The target is the CD-NTase associated protein 4-like DNA endonuclease domain-containing protein from Enterococcus.

Target sequence: MKNFNASASIFGWHFQINVAIFFMLNEIQNIDSVRVEGKDEDIEFNLKTGNKIFIQAKSKSDLGIDKKALEKFSEGLRTLIYASNNESYERLYFVTNYPNPIGGQQSHYYMFMGGNYIERQFLELPVSSTKRALKKIKEIEKSENLKFDIDNFRIAVMPFDGNIKLTRERIIESKLKDFLTSISMKESYARDILEIWQSDLFFNASDKDTNINLSKRQLMWPVISICCNLKESDKIVIDYEEELGLDKEEVELIISRYEDFINRQTERFDFATKVIGDFSVHRKSHNRREKNINYFVLKNWNSYVDAIFTDSMDAELLETLIKIILFKILNNKQVINEMITEVNL

Starting minibinder sequence: MFEELLRSIRELLEAFLGEEEAERYYRIAEEMINELGDEEFIRIIAYKVYLFQNLSEAVRRKLKGRYREALRKLFRRAEEKLERRRRR

Structure prediction before any mutation:
Amino acid sequence: MKNFNASASIFGWHFQINVAIFFMLNEIQNIDSVRVEGKDEDIEFNLKTGNKIFIQAKSKSDLGIDKKALEKFSEGLRTLIYASNNESYERLYFVTNYPNPIGGQQSHYYMFMGGNYIERQFLELPVSSTKRALKKIKEIEKSENLKFDIDNFRIAVMPFDGNIKLTRERIIESKLKDFLTSISMKESYARDILEIWQSDLFFNASDKDTNINLSKRQLMWPVISICCNLKESDKIVIDYEEELGLDKEEVELIISRYEDFINRQTERFDFATKVIGDFSVHRKSHNRREKNINYFVLKNWNSYVDAIFTDSMDAELLETLIKIILFKILNNKQVINEMITEVNL
Amino acid sequence: MFEELLRSIRELLEAFLGEEEAERYYRIAEEMINELGDEEFIRIIAYKVYLFQNLSEAVRRKLKGRYREALRKLFRRAEEKLERRRRR
Repeated sequence: MKNFNASASIFGWHFQINVAIFFMLNEIQNIDSVRVEGKDEDIEFNLKTGNKIFIQAKSKSDLGIDKKALEKFSEGLRTLIYASNNESYERLYFVTNYPNPIGGQQSHYYMFMGGNYIERQFLELPVSSTKRALKKIKEIEKSENLKFDIDNFRIAVMPFDGNIKLTRERIIESKLKDFLTSISMKESYARDILEIWQSDLFFNASDKDTNINLSKRQLMWPVISICCNLKESDKIVIDYEEELGLDKEEVELIISRYEDFINRQTERFDFATKVIGDFSVHRKSHNRREKNINYFVLKNWNSYVDAIFTDSMDAELLETLIKIILFKILNNKQVINEMITEVNL
Repeated sequence: MFEELLRSIRELLEAFLGEEEAERYYRIAEEMINELGDEEFIRIIAYKVYLFQNLSEAVRRKLKGRYREALRKLFRRAEEKLERRRRR
């Protein structure tokens, strides 16, 4: 029986997923959707302009230069030349975690060393460093009978090294922390959101029937869901016990027991923004005593029954669950609104 | 031998599925790994295990439905592959 080492395969997929997350954050205002092809190490973004970004991500698990760098470059180049000749695009990327992405002499590795993400236009690289890469480009153009767009081609290195997961992912986590700060969300949630995105993108990439473009709206659900459903958010809802007609222990039990139902509602982007918009209208049309979240929820919960469909549920329980959902959304409206602005939805 | 992976697969299955469903899928994973040595299945399930083992409890709760759906799809395909093989 053959010995199969899954660790090397896992490393390559994990690098690809994290490159996708990095580029998603880097392009967050300009993207509509992302697609990750797990088998071919392909990442593509659909931009709001209608053009795409095509990315090839190659990696090695060991530190240092890759002796097969030019071979991996050639493999990625074949995918990029095909994609760029069949679809409208803006930029092409070859991304590695090793410092010699196009091979070349040791004297040129400094161009991509420094412990951070480094990206360079291919045509801005020293001519002496690109000789063999250019030869490979010409060979592939001839063998495929296609033209490769060197003018819009970029080479990048994203450090993704170390034996410890946290060290390996430090670049991506740091970028995510900056994003969270920009929407007034605690940096401590960065790890949770990163883990959700890694799972979402991999589930999409690993299932041939569901390997589709994931929209920006579909990818931003963790921001809304985490704000609304972490332990800190639950504590806020418990303080509405009087409005729910329950004591604090009963509210905790209901939140725990119906967690899946609540999550399905609070992660719905369009529903959350409708609730926030309705509250904004309510505040404009009511006096000071009636502008608070408590009054809005108590007066208006029934208008959301049809939006929160269930096959069979006790009416009293459904009322309680709707109120909990509304309290969770409305107590987090600032973060949700700032996120909408920051990601340009 | 894939004993450590199989123990981790059981933990993953039990985290998101009911006891009976988790046991049935564990038996399927055992066959796919020990008898077939199916590299695609092993690669996919091993990464799901890797992701799962690094999740906080709060994140596990939020991903519960997504993990269930992904696991059920994976194991339905594995089961179909095993059934086709047994018919010969």

None of these binders has been made or assayed, so every structure and binding effect is a prediction.

## Variant 1: R61N/L63I

In binder helix 4, R61 forms a salt bridge with target E259, and L63 rests against target I196, S199 and W221. Placed in the starting design, R61N/L63I shifts predicted binding very unfavorably. No reliable bound structure emerges. The lost charge or the differently branched isoleucine could be responsible, and the starting design remains the current lead.

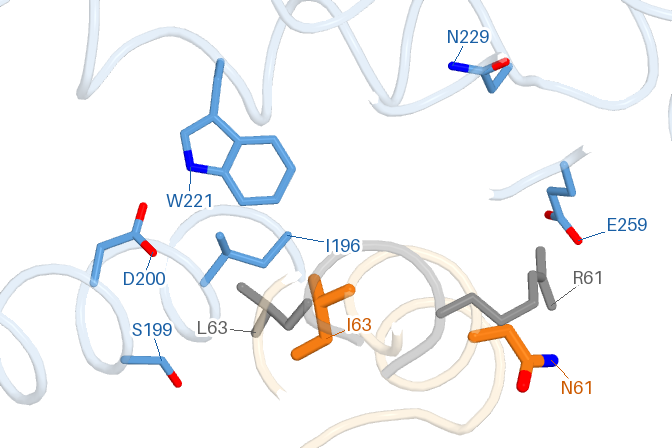
R61N/L63I near target I196, W221 and E259, with old side chains gray, new ones orange and target residues blue. The close-ups each come from a single predicted structure, whose polar contacts are dashed; some don't hold up in repeat predictions, and the text doesn't count them.

## Variant 2: V59T/K64A/Y67I

Along the same helix, V59 contacts target D192 and I196, K64 grazes target D260, and Y67 lies against target F203. V59T/K64A/Y67I makes for a much worse predicted binder. Its placement is too uncertain to assign contacts, though removing the ring beside F203 may contribute.

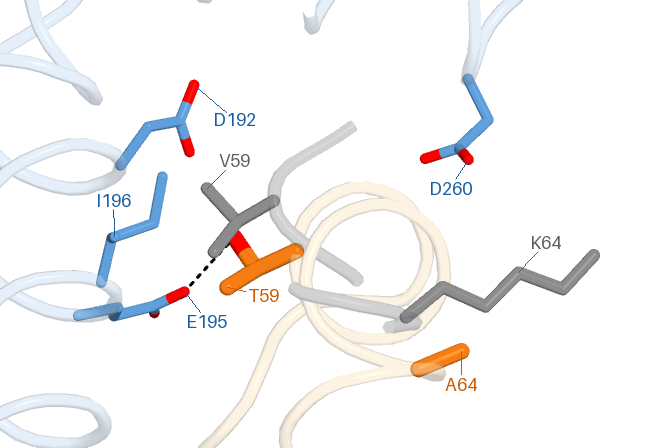
V59T and K64A with target D192, E195, I196 and D260.

## Variant 3: E40A/Y67F/R77G

Binder E40, in helix 3, brushes target K208, while Y67 meets target F203 and R77 forms salt bridges with target D207 and D209. The computed affinity of E40A/Y67F/R77G comes out far behind the current lead. The complex cannot be modelled with confidence. Glycine removes a charge and tends to destabilize helices, so it is one plausible cause.

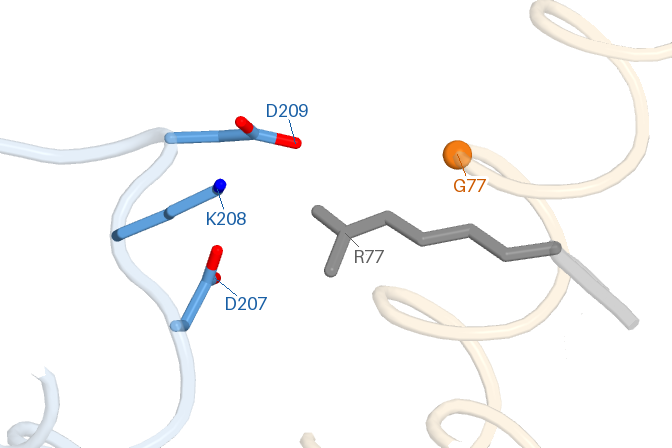
R77G with target D207, K208 and D209.

## Variant 4: Y50F/L63F

Binder Y50, in helix 3, touches target I10 and H14, and L63 sits against target I196, S199 and W221. Predicted affinity after Y50F/L63F is greatly reduced. F50 keeps its partners and adds target N5, while F63 trades target S199 for S225 and I226. Despite new backbone hydrogen bonds, binder K62 loses a hydrogen bond to S225 and its packing against I226, and binder R61 loses its salt bridge. The larger ring at 63 may crowd its neighbors.

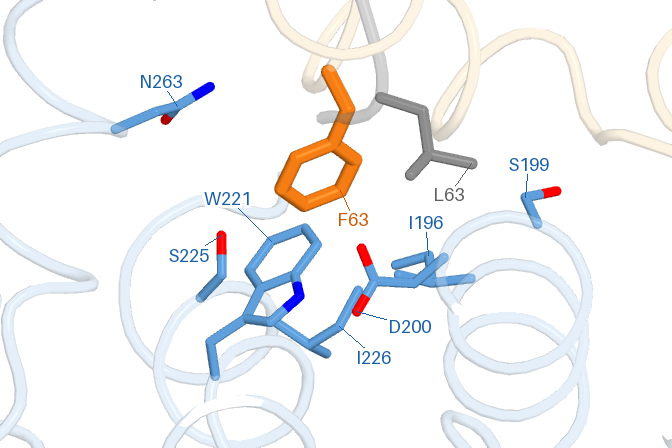
L63F with target I196, S199, W221, S225 and I226.

## Variant 5: Y47F/R66E

In helix 3, binder Y47 nestles among target I10, W13, H14 and F202 and hydrogen-bonds to H14. In helix 4, R66 pairs with target D200 and E267 and lies along F203 and W221. With Y47F/R66E, modelled association is strongly disfavored relative to the current lead. No dependable binding mode is found. Placing glutamate beside two acidic residues probably causes repulsion, and the missing hydroxyl may add to the cost.

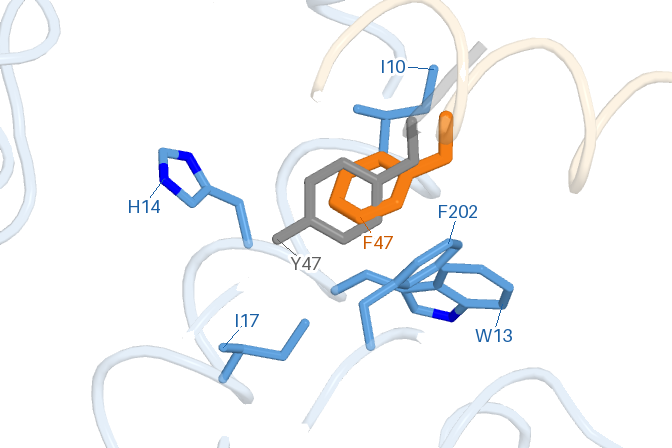
Y47F with target I10, W13, H14 and F202.

## Variant 6: E40D/Y47T

Binder E40 only skims target K208, whereas Y47 engages target I10, W13, H14 and F202. In the current lead, E40D/Y47T moves predicted binding sharply for the worse. The new contacts cannot be assigned, but threonine is probably too short to replace the ring.

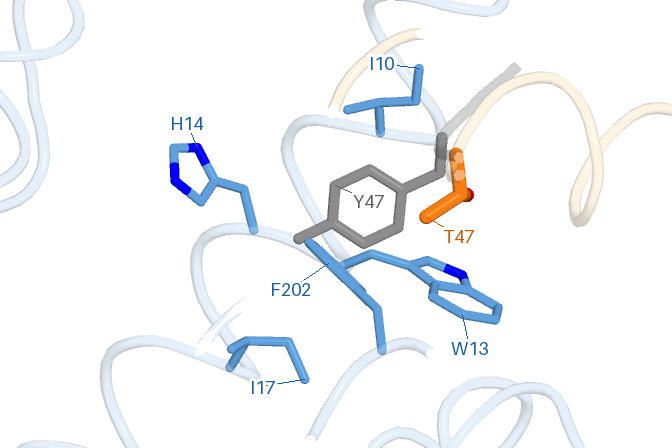
Y47T with target I10, W13, H14 and F202.

## Variant 7: I44V/Y47I/R77Y

Binder I44 touches target W13, Y47 hydrogen-bonds to target H14 amid its packing partners, and R77 pairs with target D207 and D209. I44V/Y47I/R77Y is expected to make a far poorer binder. V44 now contacts target S206, and I47 retains only target W13 and F202. Y77 exchanges the salt bridges for a hydrogen bond to target K208. Thinner packing and lost charge pairing may both matter.

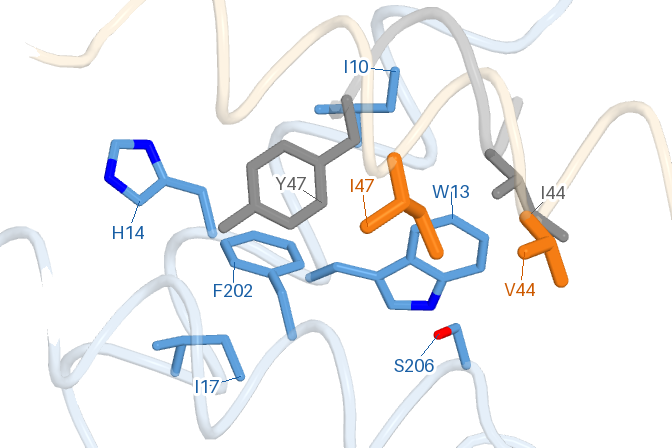
I44V and Y47I with target W13, H14, F202 and S206.

## Variant 8: F2W/A46F

Binder loop residue F2 just reaches target F4, and A46 in helix 3 contacts target I10. Set against the current lead, F2W/A46F comes out behind in predicted affinity. W2 finds no lasting partner, and F46 still meets I10. Hydrogen bonds appear to target K165 and E195, but packing against target H14, S199 and I226 is lost. The added bulk may nudge the binder out of position.

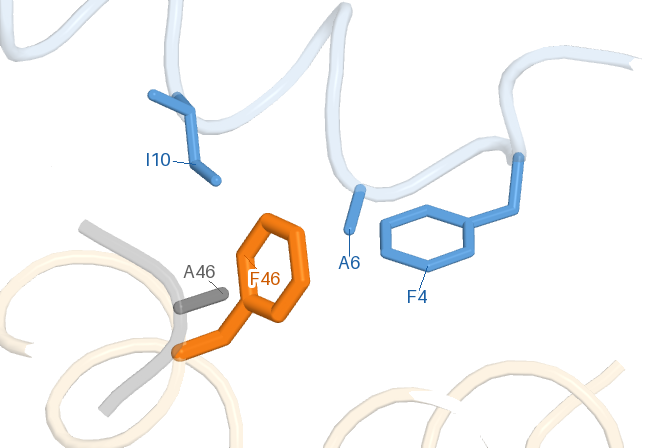
A46F with target F4, A6 and I10.

## Variant 9: F2Y/L51F/L55D

Binder F2 grazes target F4, L51 in helix 3 rests on target F202, and L55 in the following loop touches target E195. Computed affinity after F2Y/L51F/L55D falls steeply, so the starting design is still the current lead. Without a trustworthy complex, repulsion between D55 and E195 and crowding by F51 remain conjectures.

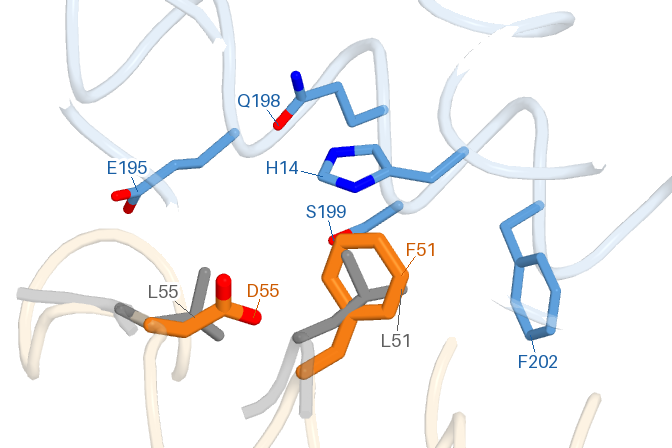
L51F and L55D with target E195, Q198 and F202.

## Variant 10: K48M/K73H

Binder K48, in helix 3, lies against target F202, and K73, in helix 4, forms a salt bridge with target D207. For the binder carrying K48M/K73H, predicted association is favored, and this variant becomes the current lead. M48 reaches both target F202 and F203, H73 packs against and hydrogen-bonds to D207, and binder Y47 gains target I17. Flexible, uncharged methionine probably suits the two rings better than lysine, although its effect cannot be separated from that of K73H.

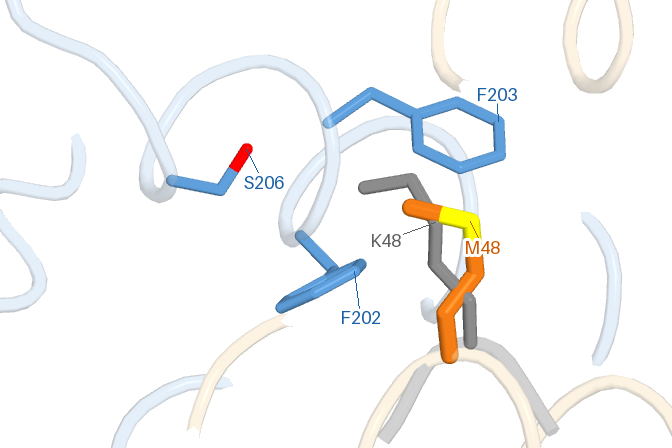
K48M with target F202, F203 and S206.

## Variant 11: Y67F/A70P

In the current lead, Y67 contacts target S199 and F203 and hydrogen-bonds to S199, while A70 also touches F203. Adding Y67F/A70P shifts modelled binding very unfavorably. Both new residues keep F203, but position 67 loses S199, and helix 3 loses contacts with target F4, S9 and I10. Proline may distort helix 4, compounding the loss of the hydroxyl.

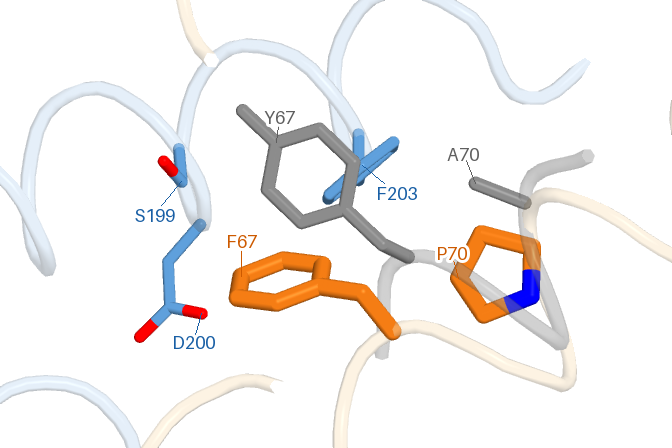
Y67F/A70P with target S199, D200 and F203.

## Variant 12: A46Q/Y50H/R61Q

Binder A46 touches target I10, and Y50 contacts target I10 and H14 and hydrogen-bonds to target R168. Binder R61 now only brushes target E259. A46Q/Y50H/R61Q makes for an essentially unchanged binder in the prediction and is not carried forward. Q46 keeps I10, while H50 and Q61 merely graze target H14 and D260, respectively. These positions appear to tolerate some polar replacements, unless opposing effects cancel.

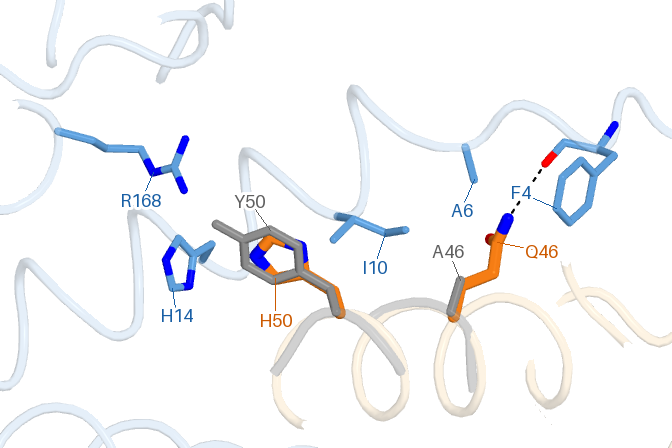
A46Q and Y50H with target I10, H14 and R168.

## Variant 13: R43S/V59S/K62I

In helix 3, binder R43 contacts target S9 and W13, hydrogen-bonding to S9. In helix 4, V59 touches target D192 and I196, and K62 hydrogen-bonds to target S225 and touches I226. The predicted affinity of R43S/V59S/K62I comes out ahead, and these substitutions join K48M/K73H in the current lead.

S43 hydrogen-bonds to target S9 and W13 and touches F4, and S59 hydrogen-bonds to target D192 and E195. I62 fits against target I196, W221, S225 and I226, and binder R68 gains a salt bridge with target D260. Small hydroxyls at polar sites and a hydrocarbon at a largely nonpolar one plausibly outweigh some packing lost elsewhere, but their separate shares are unknown.

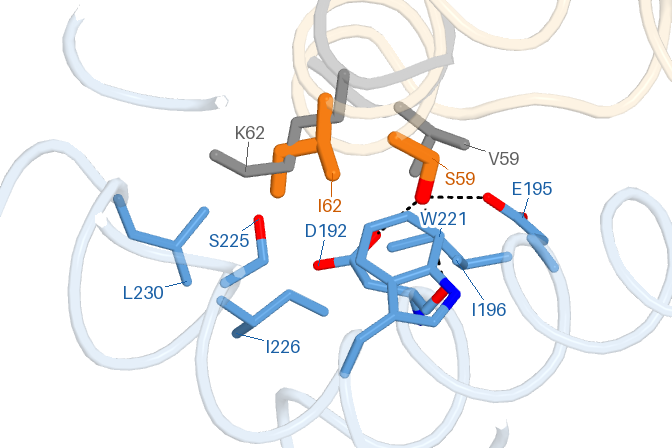
V59S and K62I with target D192, E195, I196, W221 and I226.

## Variant 14: I33P/Y47F

Binder I33, in helix 2, scarcely reaches target M1, and Y47 still hydrogen-bonds to target H14. Expected affinity after I33P/Y47F is reduced. P33 has no stable target contact, and F47 preserves the ring's packing but loses the hydrogen bond. That loss, a helix disturbed by proline, or both could explain the decline.

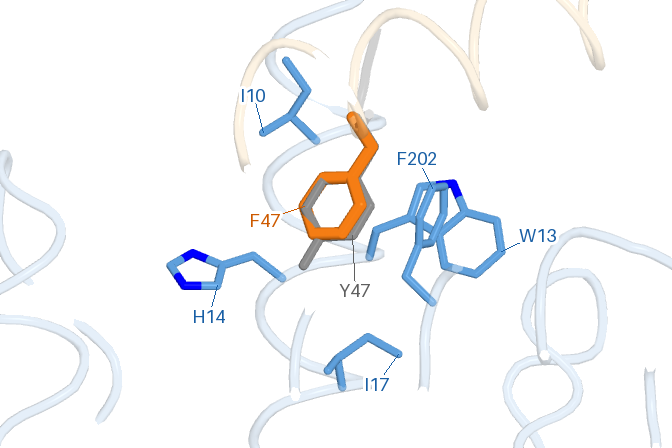
Y47F with target I10, W13, H14 and F202.

## Variant 15: M48Y/I62Y/Y67N

Binder M48 spans target F202 and F203, I62 contacts target I196, W221, S225 and I226, and Y67 engages target S199 and F203. With M48Y/I62Y/Y67N, computed association is heavily disfavored relative to the current lead. Y48 keeps both partners, but Y62 loses S225 and N67 loses S199, including the hydrogen bond. Tyrosine may be too bulky at 62 and asparagine too short at 67.

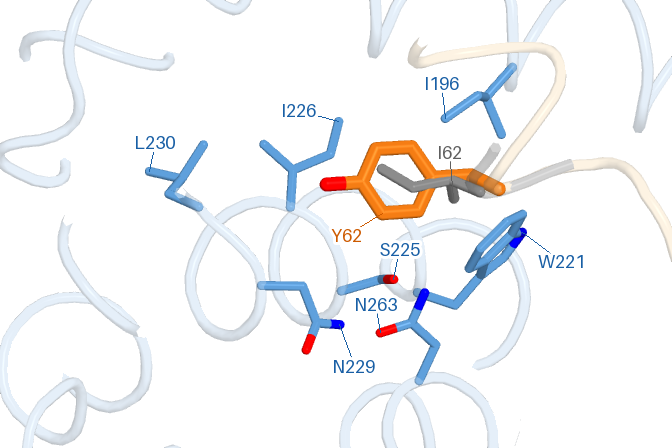
I62Y with target I196, W221, S225 and I226.

## The final design and what the target favors

The best design carries R43S/K48M/V59S/K62I/K73H. It is predicted to bind far better than the starting design, with a confidently modelled interface.

Final sequence: MFEELLRSIRELLEAFLGEEEAERYYRIAEEMINELGDEEFISIIAYMVYLFQNLSEASRRILKGRYREALRHLFRRAEEKLERRRRR

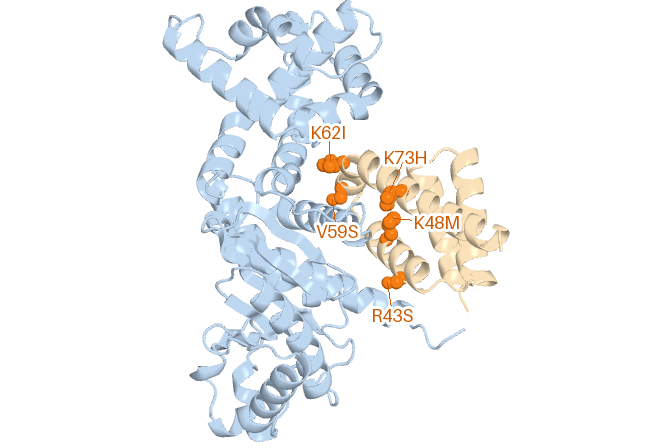
The final complex, with the target pale blue, the binder pale orange and the substituted side chains as orange spheres.

The predictions favor an interface carried by binder helices 3 and 4, although each position's preference is inferred from combined substitutions. On helix 3, they favor tyrosine at 47, which combines packing against target I10, W13 and F202 with a hydrogen bond to H14. They also favor a flexible nonpolar side chain at 48, against target F202 and F203, and a small hydroxyl at 43, beside target S9 and W13.

On helix 4, the predictions favor serine at 59 for target D192 and E195, aliphatic side chains at 62 and 63 for target I196 and W221, and tyrosine at 67 for target S199 and F203. Arginine at 66 complements target D200 and E267, while histidine at 73 and arginine at 77 engage target D207.

The changes to avoid are those that accompany weaker predicted binding: replacing binder Y47, L63 or Y67, putting aromatic bulk at 46 or 62, placing acids at 55 or 66, removing the charge at 77, and introducing proline into a helix.